Shaping a nanobody against the bacterial endoribonuclease YbeY

The starting design is a nanobody that sets all three of its binding loops, CDR1 to CDR3, against the endoribonuclease YbeY. Every structure and effect described here comes from computer prediction, not measurement.

Target: MITVKKLAKTPLPAIPLQPIAEAVFGSNYELSLVICGDKLSRQLNRAWRGKDRPANVLSFPLDKTMGEIFINARRIKSEAKKLNQTARARYLHLFIHGLLHLKGLDHGSRMDKQEQQLLAKWSNEKYHYRTRYRDGGDSRSRR

Starting nanobody: QVQLVESGGGLVQPGRSLRLSCAASGYDIRYFYTAWYRQAPGKQRELVASIRLVGSPKYADSVKGRFTISRDNGKNTVYLQMNSLKPEDTAVYYCNVLPERYWGQGTQVTVSS

Modelled complex:
């Protein structure tokens, strides 16, 4: 189960947070996602990694079945522009990166491989989801 | 620099109450996971209670209904209210804000009849 807290006002595009988290951890994991800005990200990065600058994503494993991810919405926006990517693509990447860090993966070839596999699977959901035509009379809940 | 200072421990009789404090400096406790751990003589350190920005506080089964974790953002302090204390609660109590990184020095709680 994922709980989201938006502390930053910057709007973010929708990505399928719950299905992606379930693909990585299964259904018995408690995940907190906090959308923050530079100030909180810098404070966390200093405390956790000894670096006095904002990060784009930080992950905190709390126990075997519980973790927290902090994603810096300002960095999504600026990095998407620099990398010539959509904000959605960058957000998806940082979220997946954060999940793999929670799972205990460090930077390296194993993390890179799993990251690319997840990105390949979930990048296409944007195009299928966004091209879905409205059927009229639709009362379905969106997630 | 992140610092954590525990206080409020002491010697009490069974059935009494204590409130432990974890005063933090160098960061804003509102946004951090904070936990209370305890370590009895000869035992491993164990999680007692934790509080997060989102979601409900968590408690070890042995303390559910007796202990309450809370925070006062204005004082940058996390509390552990301990009611109905038992001899089995005797331990050094530690607060922790980041796993394996920032711990206080501990405060002794002794419950003795």

Residues are numbered sequentially along each chain, not by an antibody scheme. In CDR1, Y31 rests on target L7 and L40, F32 on target L44 and A47, and Y33 on target L62. CDR2 lies against the target's strands, where binder R52 and K58 form salt bridges with target E30, and binder L53 and V54 add nonpolar contact. In CDR3, L98 meets target W48 and F60, while binder R101 and Y102 hydrogen bond to the backbone of target W48 and A47, respectively. Each mutant carries swaps in the template, the best nanobody so far.

1. Problem: The swaps are Y to K at position 31, which rests on target L7 and L40, and P to F at position 99, which grazes target P61. Is this mutant predicted to bind worse than the template? Solution: Yes, far worse. No reliable pose emerges. A charged lysine plausibly suits two leucines poorly, but either swap could be responsible.

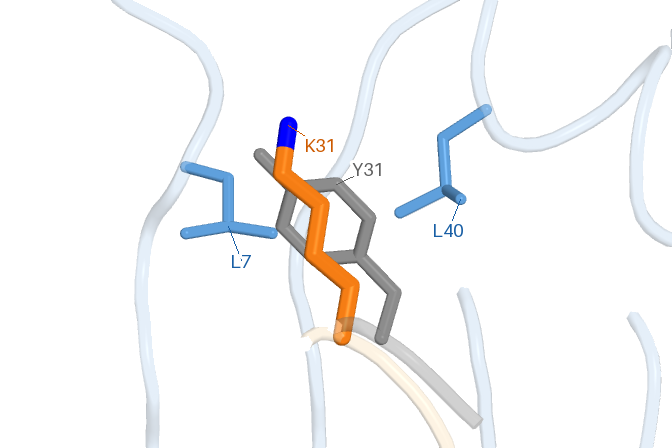
Y to K at position 31 beside target L7 and L40, with the old side chain gray, the new one orange and target residues blue. Throughout, dashed lines are the polar contacts of just the one model drawn; only those that persist from model to model count as bonds in the text.

2. Problem: The swap is F to W at position 32, which lies against L44 and A47 on a target helix. Does it give better predicted affinity? Solution: Yes, better. Tryptophan keeps both contacts and also reaches target Q43, so its larger ring probably covers more of the helix. This mutant becomes the template.

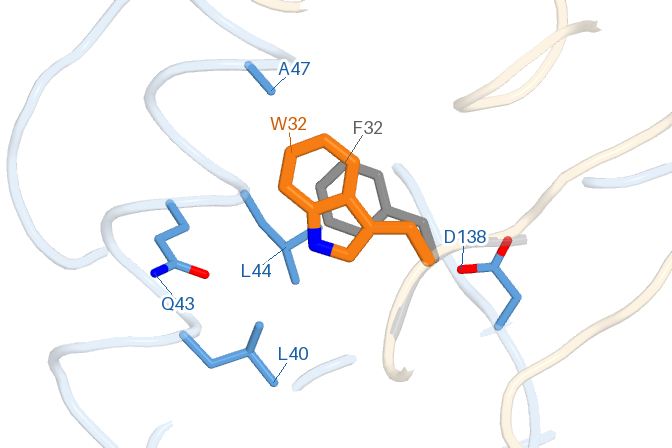
F to W at position 32, near target Q43, L44 and A47.

3. Problem: The swaps are L to I at position 53, which touches target K5 and V34, and P to S at position 99, which now touches target L62. Do they undermine the template's modelled binding? Solution: Yes, they do. Binder I53 keeps target V34 but loses K5. Binder S99 and R101 gain hydrogen bonds to the backbone of target P61 and W48, respectively, which apparently fail to offset the lost packing.

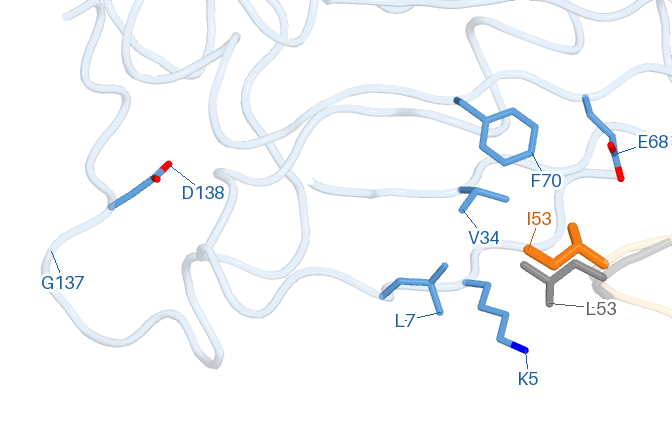
L to I at position 53, near target K5, V34, E68 and F70.

4. Problem: The swaps are Y to H at position 33, against target L62, and E to D at position 100, which has no lasting target contact. Would this be a step backward in predicted binding? Solution: Yes, a large one. Histidine still touches target L62, but the nanobody shifts, separating binder L98 from target F60 and ending binder Y102's packing on target A47. Binder D100 makes no steady contact. The smaller, more polar ring may support the pose less well, though neither swap is isolated.

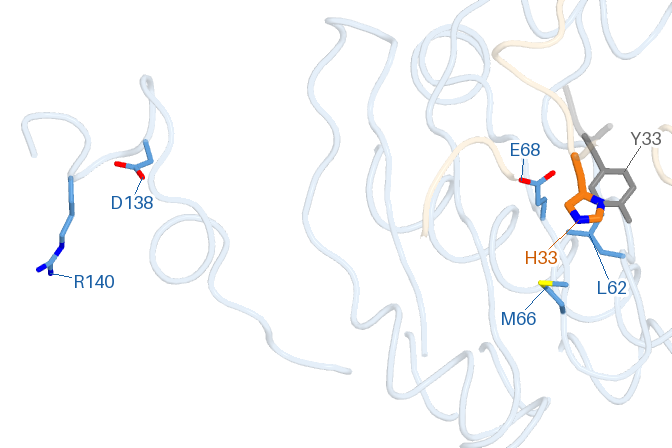
Y to H at position 33, near target L62, M66 and E68.

5. Problem: The swaps are L to T at position 53, against target K5 and V34, and V to E at position 54, against target T3, K5 and S32. Do they compromise predicted binding? Solution: Yes, it weakens. Binder T53 packs against target V34 and F70 and hydrogen bonds to E68. However, binder E54 loses target S32, and the salt bridge from binder R52 to target E30 breaks. The new polar contacts may not repay those losses.

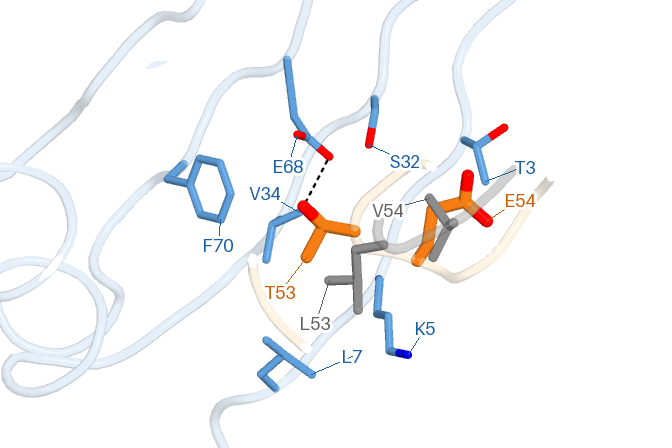
L to T at position 53 and V to E at position 54, near target T3, K5, S32, V34, E68 and F70.

6. Problem: The swaps are Y to L at position 33, against target L62, and I to W at position 51, which makes no steady target contact. Do they affect modelled binding? Solution: They seem to, as it weakens greatly. The complex has no dependable pose. Losing the aromatic ring could matter, as could crowding the nanobody with a bulky tryptophan.

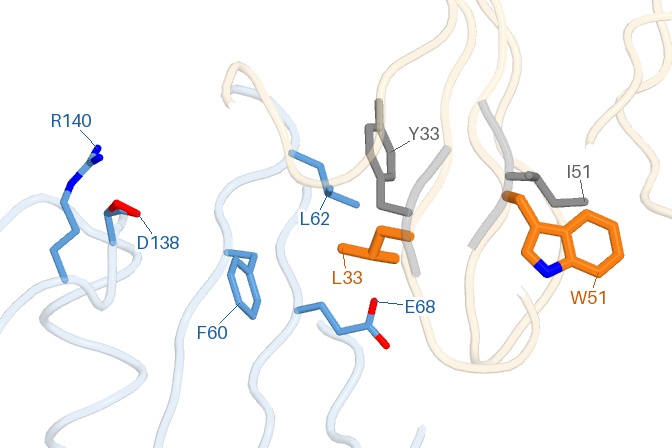
Y to L at position 33 and I to W at position 51, with target F60, L62 and E68.

7. Problem: The swaps are V to L at position 54, against target T3, K5 and S32, and R to A at position 101, against target W48. Is the mutant expected to bind worse? Solution: Yes, much worse. Leucine adds target V4 and V34, but alanine lets go of W48. The pose moves, and binder L98 and Y102 stop packing on target A47. Gains on the strands may come at the expense of the helix.

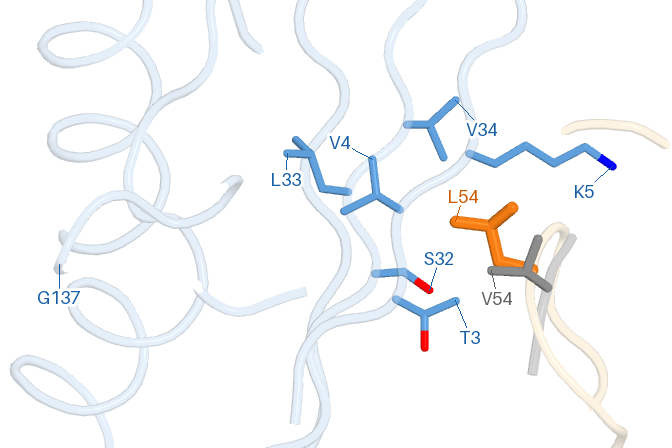
V to L at position 54, near target T3, V4, K5, S32 and V34.

8. Problem: The swaps are G to Y at position 55, which has no steady target contact, and P to K at position 99, against target L62. Do they improve predicted affinity? Solution: No, it is far poorer. Binder Y55 hydrogen bonds to target T3 and L31, and binder K99 to the backbone of target L62, yet the pose shifts. Glycine and proline have unusual backbone preferences, so replacing them may reshape the loops.

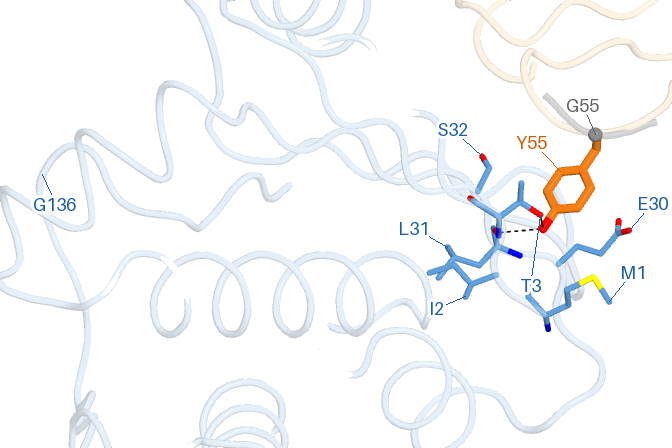
G to Y at position 55, near target T3, E30, L31 and S32.

9. Problem: The swap is V to L at position 54 alone, where valine meets target T3, K5 and S32. Does it undermine modelled binding? Solution: Yes, it does. Leucine adds target V4, but the nanobody moves. Binder V2, Y27 and W32 pick up target W48, while binder W32 and L98 leave target A47 and binder R52 leaves target L62. The longer side chain probably displaces the nanobody. The drop is smaller than in mutant 7, suggesting that binder R101 contributes.

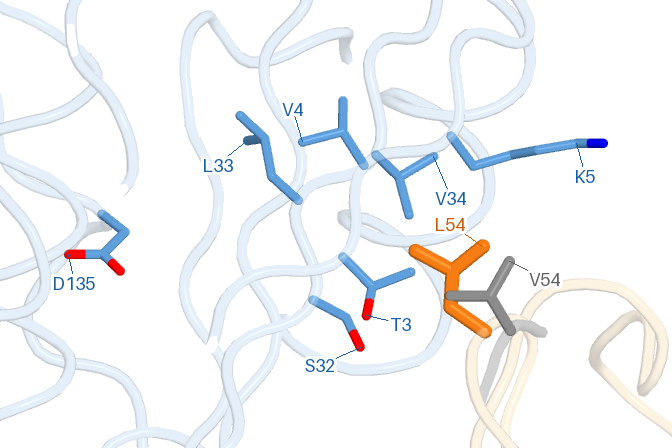
V to L at position 54 as a single swap, near target T3, V4, K5 and S32.

10. Problem: The swap is L to I at position 53 alone, where leucine touches target K5 and V34. Would it be a step backward in predicted binding? Solution: Yes, a big one. The pose changes, placing isoleucine against target L44, F60 and F70, with a backbone hydrogen bond to E68. Binder Y31 gains target Q43 and L44 but leaves L7, binder W32 leaves target L44, and binder R52 loses its salt bridge. Isoleucine's shape seems to fit poorly. The contacts do not explain why mutant 3, which shares this swap, loses less.

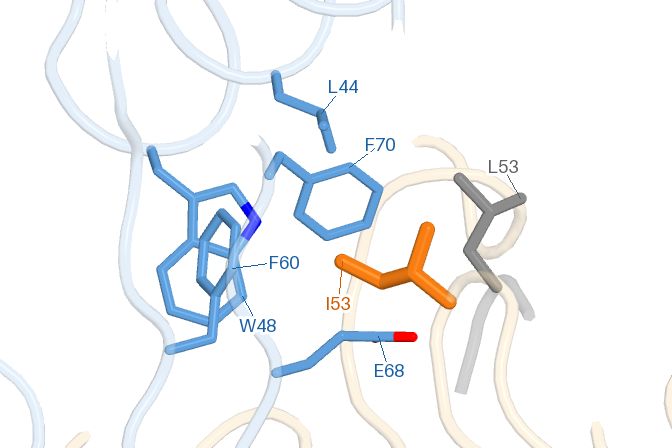
L to I at position 53, with the old binder laid onto the new pose, near target L44, F60, E68 and F70.

11. Problem: The swap is V to P at position 54, against target T3, K5 and S32. Does it compromise expected binding? Solution: Yes, it does. Proline keeps those contacts, adds target V34 and makes a backbone hydrogen bond to target S32. These contacts do not account for the decline, though the rigid ring might strain CDR2.

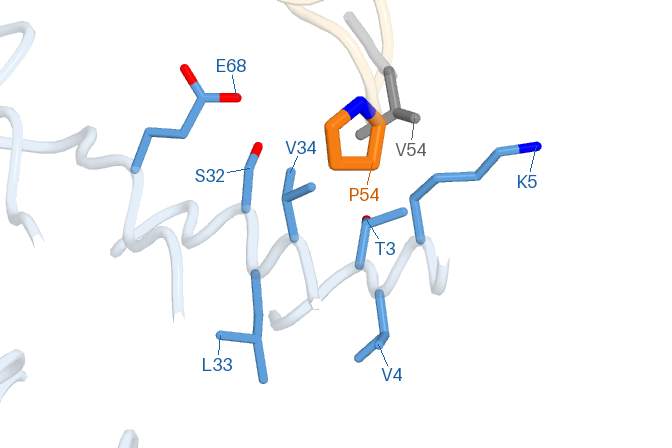
V to P at position 54, near target T3, K5, S32 and V34.

12. Problem: The swaps are V to E at position 97, which has no steady target contact, and P to L at position 99, against target L62. Do they affect predicted binding? Solution: They appear to, and it falls sharply. Leucine spreads over target W48, F60, P61 and L62, and binder R101 gains a hydrogen bond to the W48 backbone. But the pose shifts, and binder Y102 stops packing on target A47. Either the lost proline or the new charge, which finds no target partner, could unsettle CDR3.

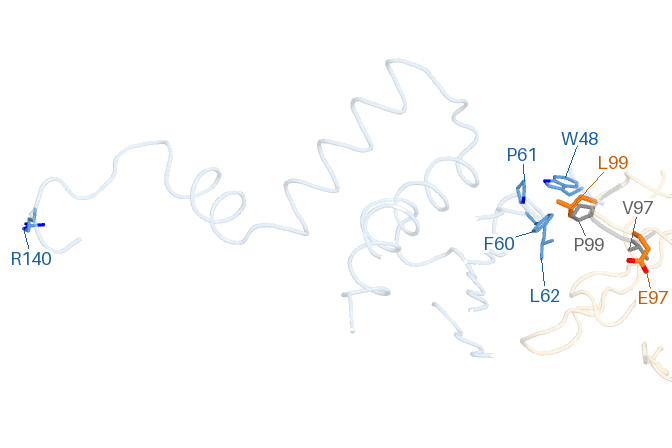
P to L at position 99 and V to E at position 97, with target W48, F60, P61 and L62.

13. Problem: The swap is Y to K at position 33, against target L62. Is this mutant predicted to bind worse? Solution: Yes, far worse. No credible pose remains. Together with mutants 4 and 6, this single swap suggests that tyrosine's broad ring matters beside target L62.

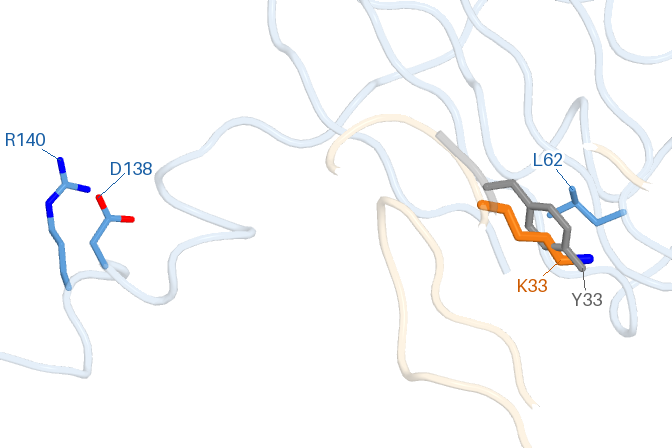
Y to K at position 33, near target L62.

14. Problem: The swap is Y to R at position 31, against target L7 and L40. Does it give better modelled affinity? Solution: No, much poorer. Arginine leaves both leucines and only brushes target F70. The nanobody shifts, and binder L98 and Y102 lose target A47. As with lysine in mutant 1, a flexible, charged side chain seems ill suited to this nonpolar patch.

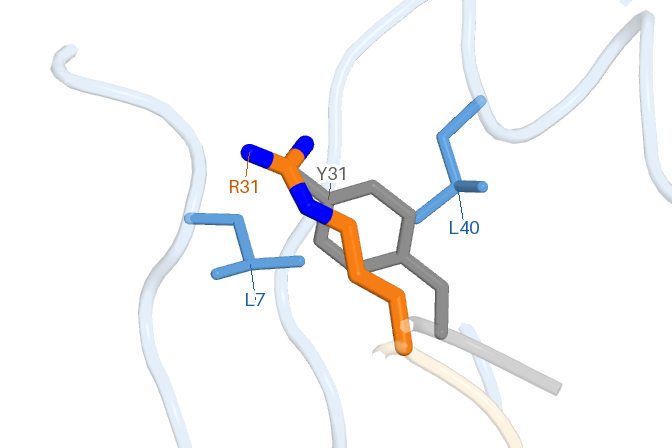
Y to R at position 31, beside target L7 and L40.

15. Problem: The swaps are T to K at position 34, which has no steady target contact, and L to V at position 53, against target K5 and V34. Do they undermine predicted binding? Solution: No, they build on it greatly. Valine packs against target V34, E68 and F70 and makes a backbone hydrogen bond to E68. Binder Y27 gains packing on target Q43, and binder D28 and W32 hydrogen bond to it. Binder K34 has no steady target contact but could act indirectly. Valine may seat CDR2 more snugly, yet the credit belongs to the pair, and both swaps enter the template.

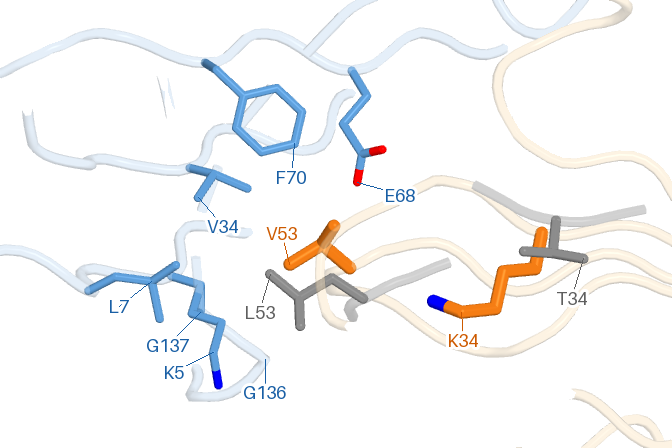
L to V at position 53 and T to K at position 34, with target K5, V34, E68 and F70.

16. Problem: The swaps are S to Y at position 50, which skims target M66, and Y to F at position 102, which packs on target A47 and hydrogen bonds to its backbone. Would this be a step backward in modelled binding? Solution: Yes, a large one. Binder Y50 packs against target M66, and binder F102 keeps its packing but loses the hydrogen bond. Binder Y27 leaves target A47, and binder R52 and V54 lose hydrogen bonds to target S32. The missing hydroxyl, the added bulk or both may be responsible.

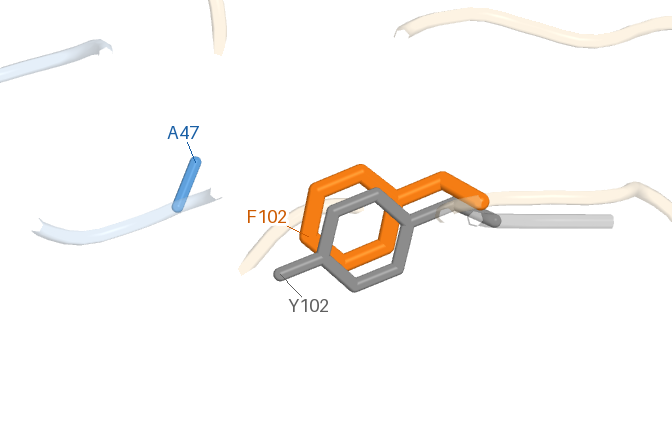
Y to F at position 102, beside target A47.

17. Problem: The swap is L to I at position 98, against target A47, W48 and F60. Does it compromise predicted binding? Solution: Yes, severely. Isoleucine touches the same residues, but binder Y27 loses target A47 and binder P99 loses target W48. Branching closer to the backbone may disturb the neighbors, although these changes only partly explain so large a drop.

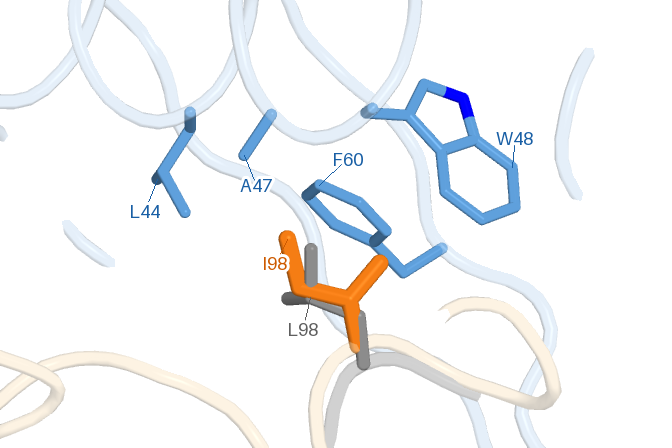
L to I at position 98, near target A47, W48 and F60.

18. Problem: The swap is D to N at position 28, whose backbone hydrogen bonds to target Q43. Does it affect expected binding? Solution: It doesn't appear to. The hydrogen bond persists, probably because it does not rely on the side chain's charge. The template keeps its aspartate.

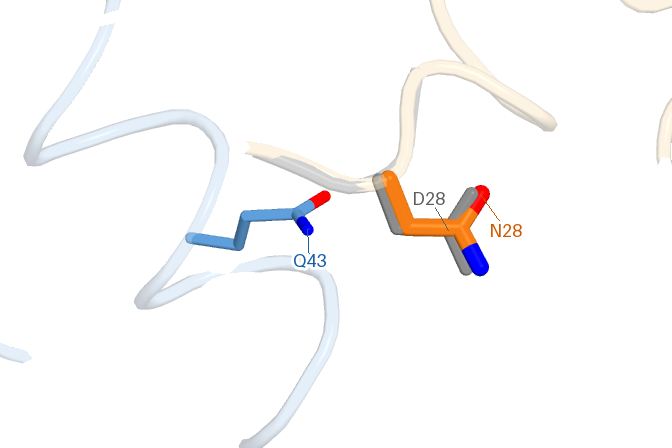
D to N at position 28, beside target Q43.

The best design is mutant 15, which carries F to W at position 32, T to K at position 34 and L to V at position 53. It has a confidently modelled interface and is predicted to bind far better than the start.

Final nanobody: QVQLVESGGGLVQPGRSLRLSCAASGYDIRYWYKAWYRQAPGKQRELVASIRVVGSPKYADSVKGRFTISRDNGKNTVYLQMNSLKPEDTAVYYCNVLPERYWGQGTQVTVSS

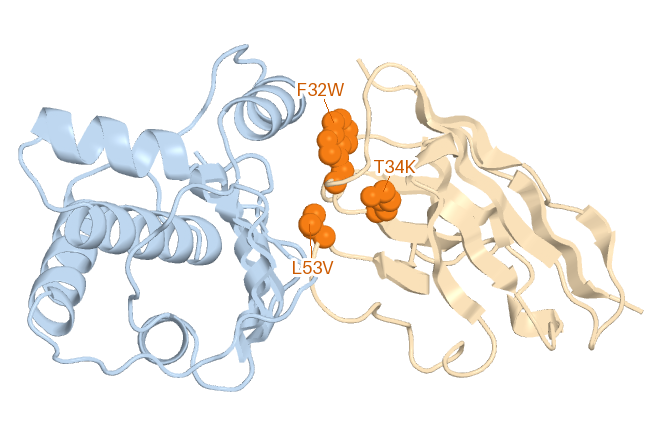
The whole final complex, with the target pale blue, the binder pale orange and side chains that differ from the start as orange spheres.

Against this target, the predictions favor aromatic rings in CDR1: tyrosine at 31 on target L7 and L40, tryptophan at 32 along target Q43, L44 and A47, and tyrosine at 33 on target L62. Position 28 accepts aspartate or asparagine. In CDR2, they favor compact valines at 53 and 54 against the target's strands, the former tested only alongside lysine at 34, with binder R52 and K58 paired to target E30. In CDR3, the favored design keeps leucine at 98 and proline at 99 against target W48 and F60, arginine at 101 on target W48, and tyrosine at 102 bonded to the backbone of target A47.

The predictions disfavor positive charges at binder positions 31 and 33, isoleucine at 53 or 98, and leucine or proline at 54. Extra local contacts often accompany poorer predicted binding when the pose moves, so the side chains to prefer are those that let the nanobody hold the target's helix and strands together.